# Substitutions in an antibody Fv against a Winogradskyella DUF1311 protein

The target is a DUF1311 domain-containing protein from Winogradskyella.

Target sequence: MRFRIFYKLLFGSMLFGFSQNTKDVGFIKEQTYLKYSEKVDCNNTSGSNFETRICLNIKLRRVDSIMLSKFDKFVNTVNNDSLKSIFLDYQKNWEAERKSISLLKSDGFKGHVEAIIYMSSMVELTKLRLKAIANILDEED

Starting Fv, numbered sequentially along each chain: VH: EVQLQQSGAELVKPGASVKLSCTASGFDFELLSMHWVKQRPEKGLEWIGRIDVLAGKTKYDPKFQDKATITADTSSNTAYLQLSSLTSEDTAVYYCAGEPGYPLDYWGQGTTLTVSS VL: DIQMTQSPASLSASVGETVTITCRASGNVNKYVAWYQQKQGKSPQLLVYNANKLGDGVPSRFSGSGSGTQYSLKINSLQPEDFGSYYCQHNGLRGSTFGGGTKLEIK

Backbone model:
């Protein structure tokens, strides 16, 4: 597997090729997802933990974007400003809850496994939120 | 990269039913809303309905509520359109189109359905 | 149910001209309007989404605008490959509706 993750051109500053596959674990937990420059064919991977992290990160970015888009479409149908504000607050708090649960699930693991558990939890919780939003939209009919 | 591959042309008799398929690749199928669109010869596009694959929820245009049934099978990454009680008015090209979170960005090649006695 | 009234149904223009196609929604669609191009014998292709955002790879001579119930697609400096059919679409919570289409022909 190729070590091609770049953090702002960290090549010269940190022997990047030697430890690169675990350096971004802290960044993942601080952000929803990272930008990777590596191109990985997620339909045909080697199964390495490195490729698994990249493909989970891509999936997390995608599912998060879809969830935010559907939530935006829903909240724009709410005509009551007080009620709209409650939905916006709920969404913000849910995003924090998603992160907290994922941090708890990954606690006690290290390196690639820690990142994989964290991102897998983030993906699955976001899918559950998507289903919840879809159910709300169905009931509004 | 994302592809929607539709089933082949169908020739069916009036009164029968038909089930058209649309298989997705290159995208996480469960994250799609899959739409079906009808286009009769020399006519415009008519929206039939959609399925939110993850939630299993469907919506239909009222004109198609009693004509069409949309389903999805996540094990095969395939969405289906079933049309019942076929008449000559159902003769058309049927498209599937995928909505990954924004409007219909991915389209299948179309399936020609001919209803003839 | 939202109805989308698209006009004109047919339009003739020369290469290099600028044309505008309009869609009127029967109610507020909150800019959830897309525009598609369909060349004869082909599947539709996305041009514009959310009223004014260009799809990937779409030439900048295409632009969308509008809000509320009134939306437009503008094609600046027509090219030979722009002739074909155009459709607006509202894609909302309760369903979706296409406009009737505009056939753009070379004069």

Nothing here is measured experimentally: the structures and the effects on binding are all computational predictions.

## Heavy p.Gly101Trp and light p.Tyr32Phe

The form of the binder with heavy p.Gly101Trp and light p.Tyr32Phe is predicted to grip the target less tightly than the starting design, which remains the current lead. In CDR-H3, the backbone of heavy Gly101 hydrogen-bonds to target Ser69, whereas tryptophan lies against target Ser65 and Ile66. In CDR-L1, light Phe32 keeps the ring contact with target Lys73 and leans on Asn76, but lacks the hydroxyl for tyrosine's hydrogen bonds to Asp72 and Asn76. Both substitutions trade polar bonds for packing, and either could be responsible.

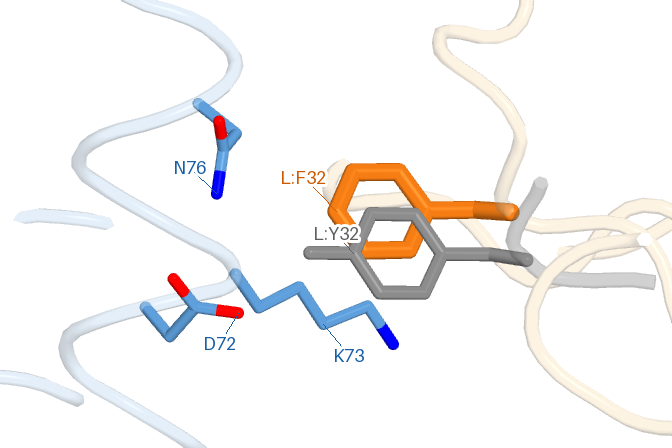
Light p.Tyr32Phe beside target Asp72, Lys73 and Asn76, with the old side chain gray, the new one orange and the target's residues blue. Each close-up shows one of several predicted models, with close polar atoms joined by dashes; the text follows the consensus of the predictions, so the two can differ.

## Heavy p.Leu31Gly and light p.Asn91Met

As a result of heavy p.Leu31Gly and light p.Asn91Met, predicted affinity falls sharply, and the current lead stands. Heavy Leu31, in CDR-H1, covers the hydrophobic target residues Val63 and Ile66, while light Asn91, in CDR-L3, makes a backbone hydrogen bond to target Lys73. Glycine has no side chain to offer that greasy patch, a plausible cost, but the candidate cannot be docked reliably and its new contacts are unknown.

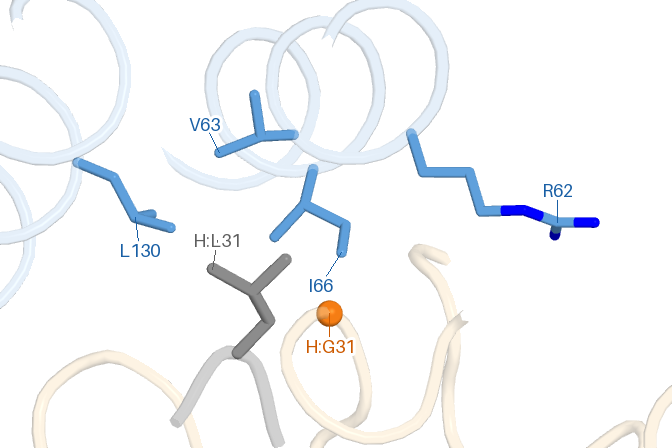
Heavy p.Leu31Gly with target Arg62, Val63, Ile66 and Leu130.

## Heavy p.Leu54Phe and light p.Asn30Tyr

Judged against the current lead, the predicted effect of heavy p.Leu54Phe and light p.Asn30Tyr is a reduction in binding, so neither is kept. Heavy Leu54, in CDR-H2, nestles against target Lys127, Leu130 and Lys131; phenylalanine holds only Leu130, suggesting that a flat ring fits this stretch of helix less well. Light Tyr30 rests on target Asn76, which the asparagine only grazes, but the bond from heavy Gly101 to target Ser69 disappears.

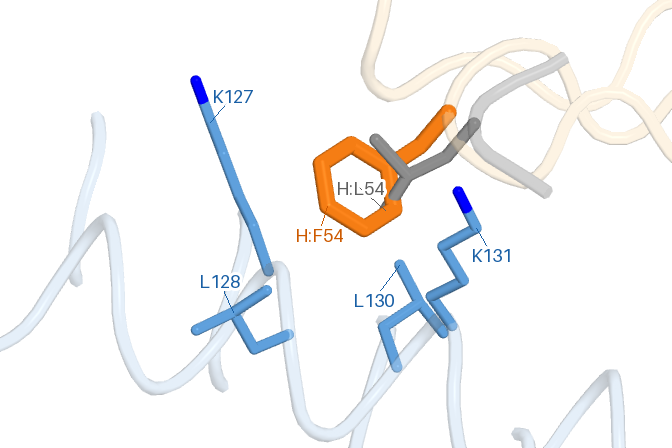
Heavy p.Leu54Phe with target Lys127, Leu128, Leu130 and Lys131.

## Heavy p.Asp28Phe and heavy p.Pro100Phe

The binder bearing heavy p.Asp28Phe and heavy p.Pro100Phe is predicted to stick better than the current lead, and takes its place. In CDR-H1, heavy residue 28 gives up a salt bridge with target Lys59 to lay a ring against Cys42, Ile58, Lys59 and Arg62. In CDR-H3, heavy Phe100 covers target Arg62 and Ile66, where proline just brushes Ile66. Lysine and arginine have long hydrocarbon stems, which probably make this helix face more welcoming to rings than its charge suggests.

The pose also shifts. The backbones of heavy Gly26 and Phe27 now hydrogen-bond to target loop residue Asn43, and heavy Phe27 moves from target Arg62 to Cys42. Heavy Leu31 leaves target Ile66, and light Tyr32 loses its bond to target Asn76. The credit belongs to the pair.

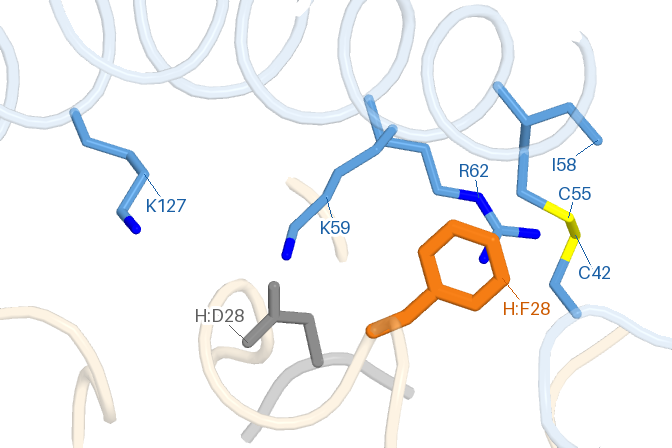
Heavy p.Asp28Phe with target Cys42, Cys55, Ile58, Lys59, Arg62 and Lys127.

## Light p.Gly92Trp

The light p.Gly92Trp form is predicted to grip the target more tightly and becomes the current lead. Glycine at this CDR-L3 position hardly reaches target Lys73. Tryptophan spreads across Lys73, Asn76 and Thr77 and adds a backbone hydrogen bond to Lys73, so the gain likely comes from covering unused helix surface.

Its neighbours adjust. Light Tyr32 exchanges its bond to target Asp72 for bonds to Asn76 and the Lys73 backbone, and light Leu93 settles on target Thr77, releasing Lys73 and Leu137.

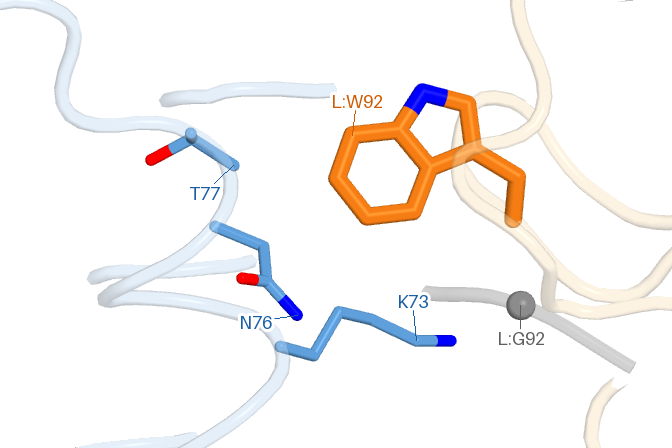
Light p.Gly92Trp with target Lys73, Asn76 and Thr77.

## Heavy p.Phe100Pro and light p.Tyr32Phe

With heavy p.Phe100Pro and light p.Tyr32Phe, computed affinity decreases, and the current lead is retained. Restoring proline uncovers target Arg62 and leaves only a glancing contact with Ile66. Light Phe32 packs against target Lys73 and Asn76 but hydrogen-bonds to neither. Both losses are plausible causes, and this candidate does not separate them.

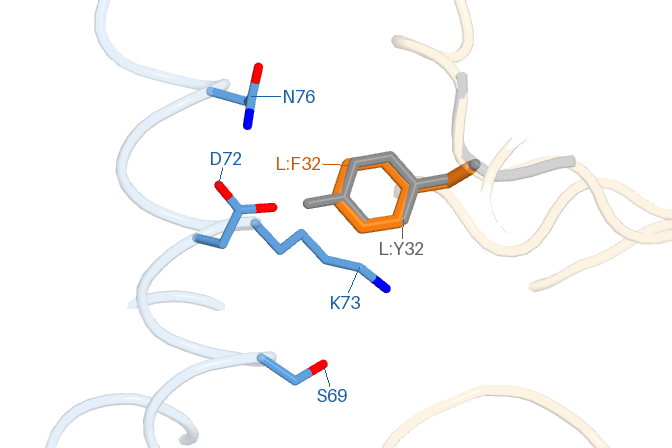
Light p.Tyr32Phe with target Ser69, Asp72, Lys73 and Asn76.

## Heavy p.Gly101Trp

The predicted effect of heavy p.Gly101Trp alone is roughly neutral, and the current lead keeps its glycine. The backbone bond to target Ser69 gives way to packing on Ile58, Arg61 and Arg62. Heavy Phe28, however, loses target Ile58, Lys59 and Arg62 and turns to Asn43, while heavy Phe27 picks up target Asn43 and Ile58. The tryptophan seems mostly to take over surface that is already covered.

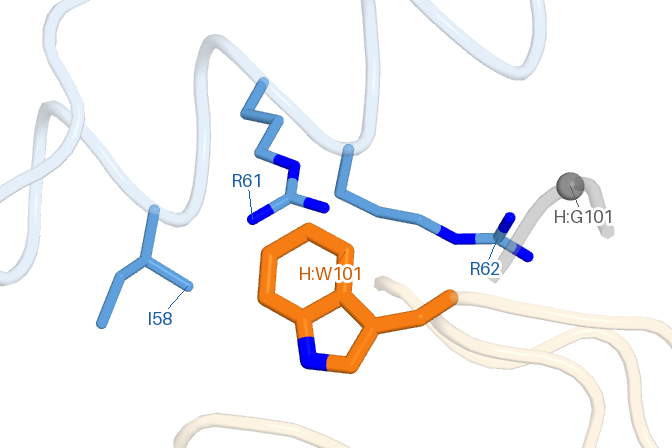
Heavy p.Gly101Trp with target Ile58, Arg61 and Arg62, the old binder superposed on the new pose.

## Light p.Leu93Ile

The binder carrying light p.Leu93Ile is expected to stick about as well as the current lead, and the substitution is not adopted. Leucine in CDR-L3 touches target Thr77, whereas isoleucine touches Lys73; elsewhere, heavy Ser25 gains a hydrogen bond to target Asn43. The isomers are similar in size and hydrophobicity, and apparently either will serve.

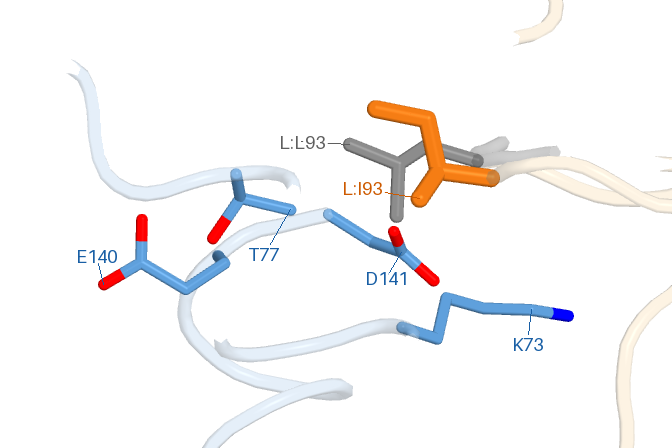
Light p.Leu93Ile with target Lys73, Thr77, Glu140 and Asp141.

## Heavy p.Phe28Asp and light p.Tyr32Lys

The form with heavy p.Phe28Asp and light p.Tyr32Lys is predicted to grip far less tightly than the current lead and is set aside. Heavy Asp28 still touches target Lys59 and Arg62, and forms a salt bridge with the latter, but cedes Ile58 to heavy Phe27. Light Lys32 scarcely reaches target Asp72 and replaces none of tyrosine's interactions with Lys73 and Asn76.

The losses spread: heavy Gly26 lets go of target Asn43, heavy Leu31 of target Lys59, and light Trp92 of target Thr77. Complementary charges appear to be poor compensation for this pair of rings.

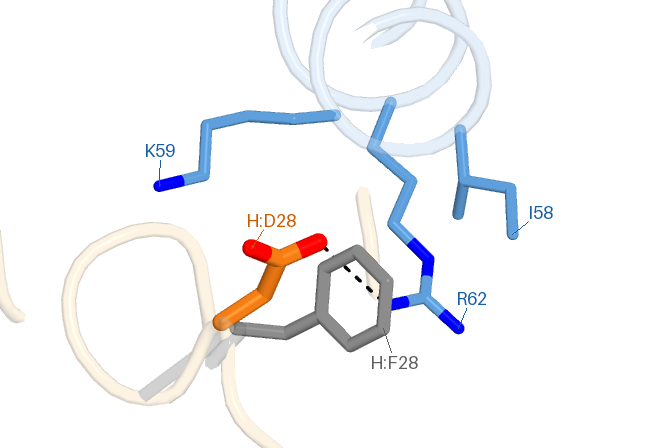
Heavy p.Phe28Asp with target Ile58, Lys59 and Arg62.

## Heavy p.Leu31Met and light p.Asn91Val

Following heavy p.Leu31Met and light p.Asn91Val, modelled affinity drops steeply, leaving the current lead in place. In that lead, heavy Leu31 sits on target Lys59 and Val63, and light Asn91 bonds through its backbone to target Lys73. No trustworthy pose emerges, so contacts cannot explain the drop. Methionine is a mild replacement for leucine, which casts some suspicion on the loss of the polar asparagine, but neither position is tested alone.

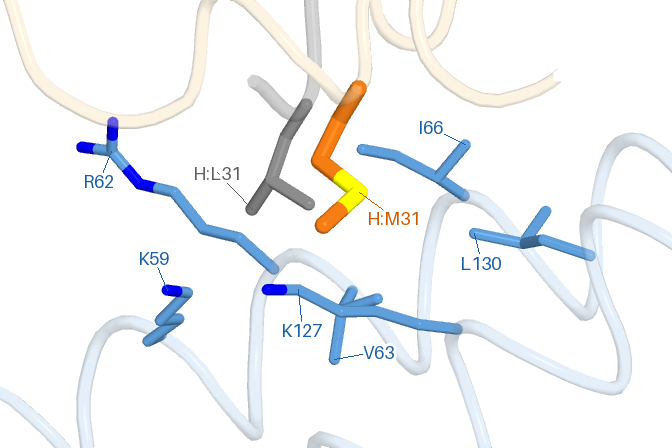
Heavy p.Leu31Met with target Lys59, Arg62, Val63, Ile66, Lys127 and Leu130.

## Heavy p.Asp52Phe and heavy p.Ala55Asp

The predicted effect of heavy p.Asp52Phe and heavy p.Ala55Asp is an improvement in binding, and this candidate becomes the current lead. Both lie in CDR-H2. Heavy residue 52 trades its salt bridge with target Lys70 for a ring that spans Lys70, Leu130 and Ala134. Heavy Ala55 has no consistent contact, and its replacement brings a negative charge near target Asp138, which should be repulsive.

Meanwhile, heavy Glu30 gains packing on target Lys127, heavy Lys59 a salt bridge with target Asp138, and light Arg94 a contact with target Asp141. The phenylalanine is the likelier contributor, though that is an inference from the chemistry.

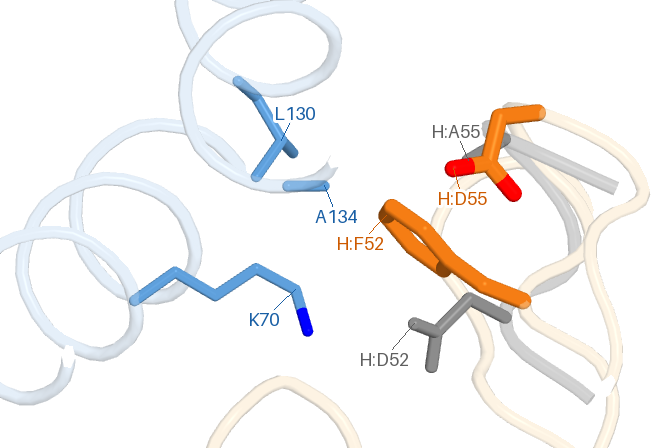
Heavy p.Asp52Phe and p.Ala55Asp with target Lys70, Leu130 and Ala134.

## Heavy p.Phe100Pro and light p.Trp92Asp

With heavy p.Phe100Pro and light p.Trp92Asp, the binder is predicted to stick much worse than the current lead, and both are discarded. Gone are the rings over target Arg62 and Ile66 and over target Lys73, Asn76 and Thr77. The resulting pose is too uncertain to read, but stripping packing from both chains at once is a reasonable explanation.

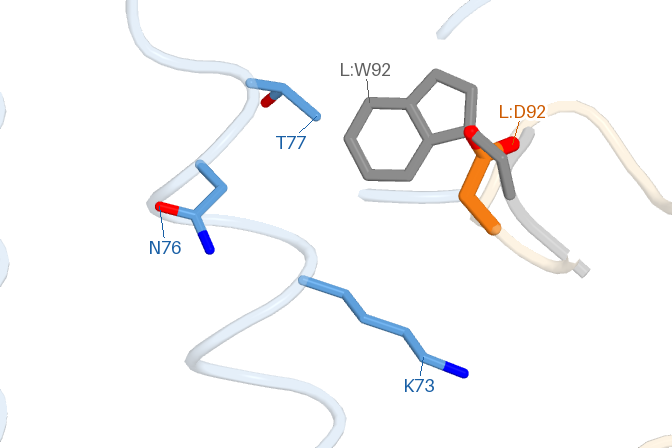
Light p.Trp92Asp with target Lys73, Asn76 and Thr77.

## Heavy p.Gly101Trp

On this background, the heavy p.Gly101Trp form is predicted to grip less tightly, so the current lead is unchanged. Tryptophan again forfeits the bond to target Ser69. It now reaches Arg61 and Arg62 without Ile58, and heavy Glu30 loses its packing on target Lys127. The added bulk seems at best to repay what it displaces, and here falls short.

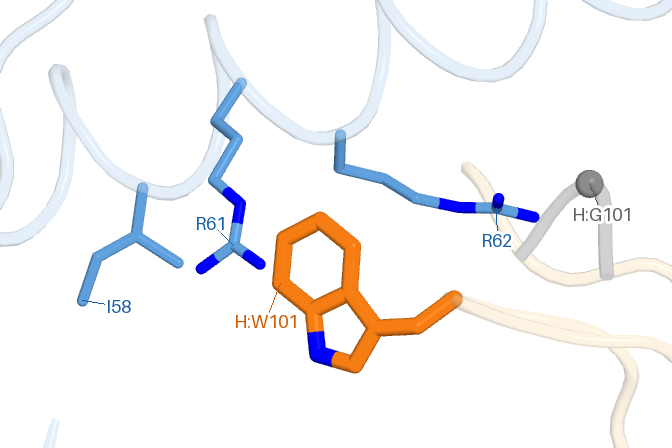
Heavy p.Gly101Trp with target Ile58, Arg61 and Arg62, the old binder overlaid on the new pose.

## Heavy p.Tyr106Gly

After heavy p.Tyr106Gly, predicted affinity holds about level, and the current lead keeps its tyrosine. This CDR-H3 residue hydrogen-bonds to target Arg62, while glycine makes no lasting contact. The bond seems dispensable, perhaps because heavy Phe28 and Phe100 already engage that arginine.

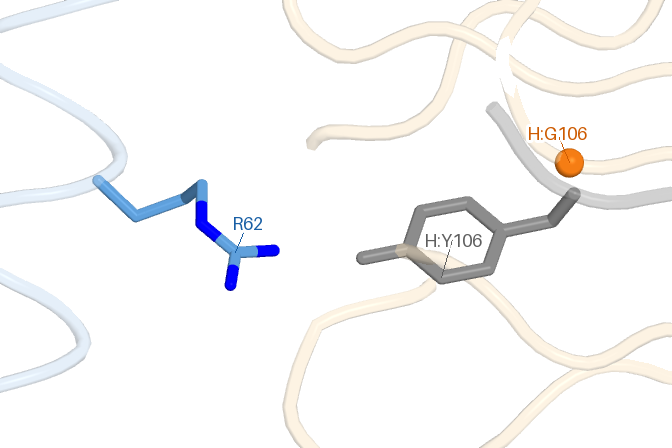
Heavy p.Tyr106Gly with target Arg62.

## The combined substitutions

The best design carries heavy p.Asp28Phe, p.Asp52Phe, p.Ala55Asp and p.Pro100Phe, together with light p.Gly92Trp. It is predicted to bind far better than the starting Fv, and its interface is modelled with confidence.

Final sequence: VH: EVQLQQSGAELVKPGASVKLSCTASGFFFELLSMHWVKQRPEKGLEWIGRIFVLDGKTKYDPKFQDKATITADTSSNTAYLQLSSLTSEDTAVYYCAGEFGYPLDYWGQGTTLTVSS VL: DIQMTQSPASLSASVGETVTITCRASGNVNKYVAWYQQKQGKSPQLLVYNANKLGDGVPSRFSGSGSGTQYSLKINSLQPEDFGSYYCQHNWLRGSTFGGGTKLEIK

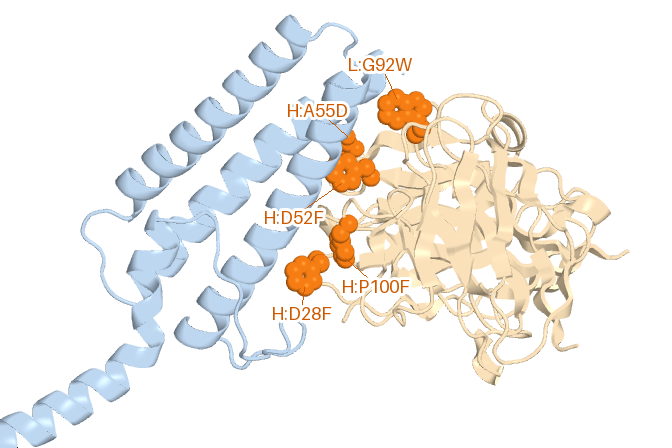
The final complex, with the target pale blue, the binder pale orange and the side chains that differ from the start as orange spheres.

## What this target wants from a binder

The predictions favor aromatic rings laid over the target's helices, on hydrophobic residues and the stems of neighbouring lysines and arginines. Heavy Phe28 and Phe100 cover the stretch from target Ile58 to Ile66, heavy Phe52 links target Lys70 with Leu130 and Ala134, and light Trp92 covers target Lys73, Asn76 and Thr77. Only the tryptophan's benefit is shown in isolation.

Around these, the models favor keeping leucine at heavy 31 and 54, asparagine at light 91 and the hydrogen-bonding tyrosine at light 32, although all are changed only in pairs. Heavy 101 does at least as well with glycine as with tryptophan. Light 93 accepts leucine or isoleucine, and heavy 106 can spare its side chain.

The predictions argue against replacing the interface rings with charged residues or proline, and against adding bulk where a neighbour already covers the surface. Heavy Asp55, close to a like charge, should not be copied as a proven asset. Despite the target's many basic residues, its predicted preference is for well-fitted packing over salt bridges alone.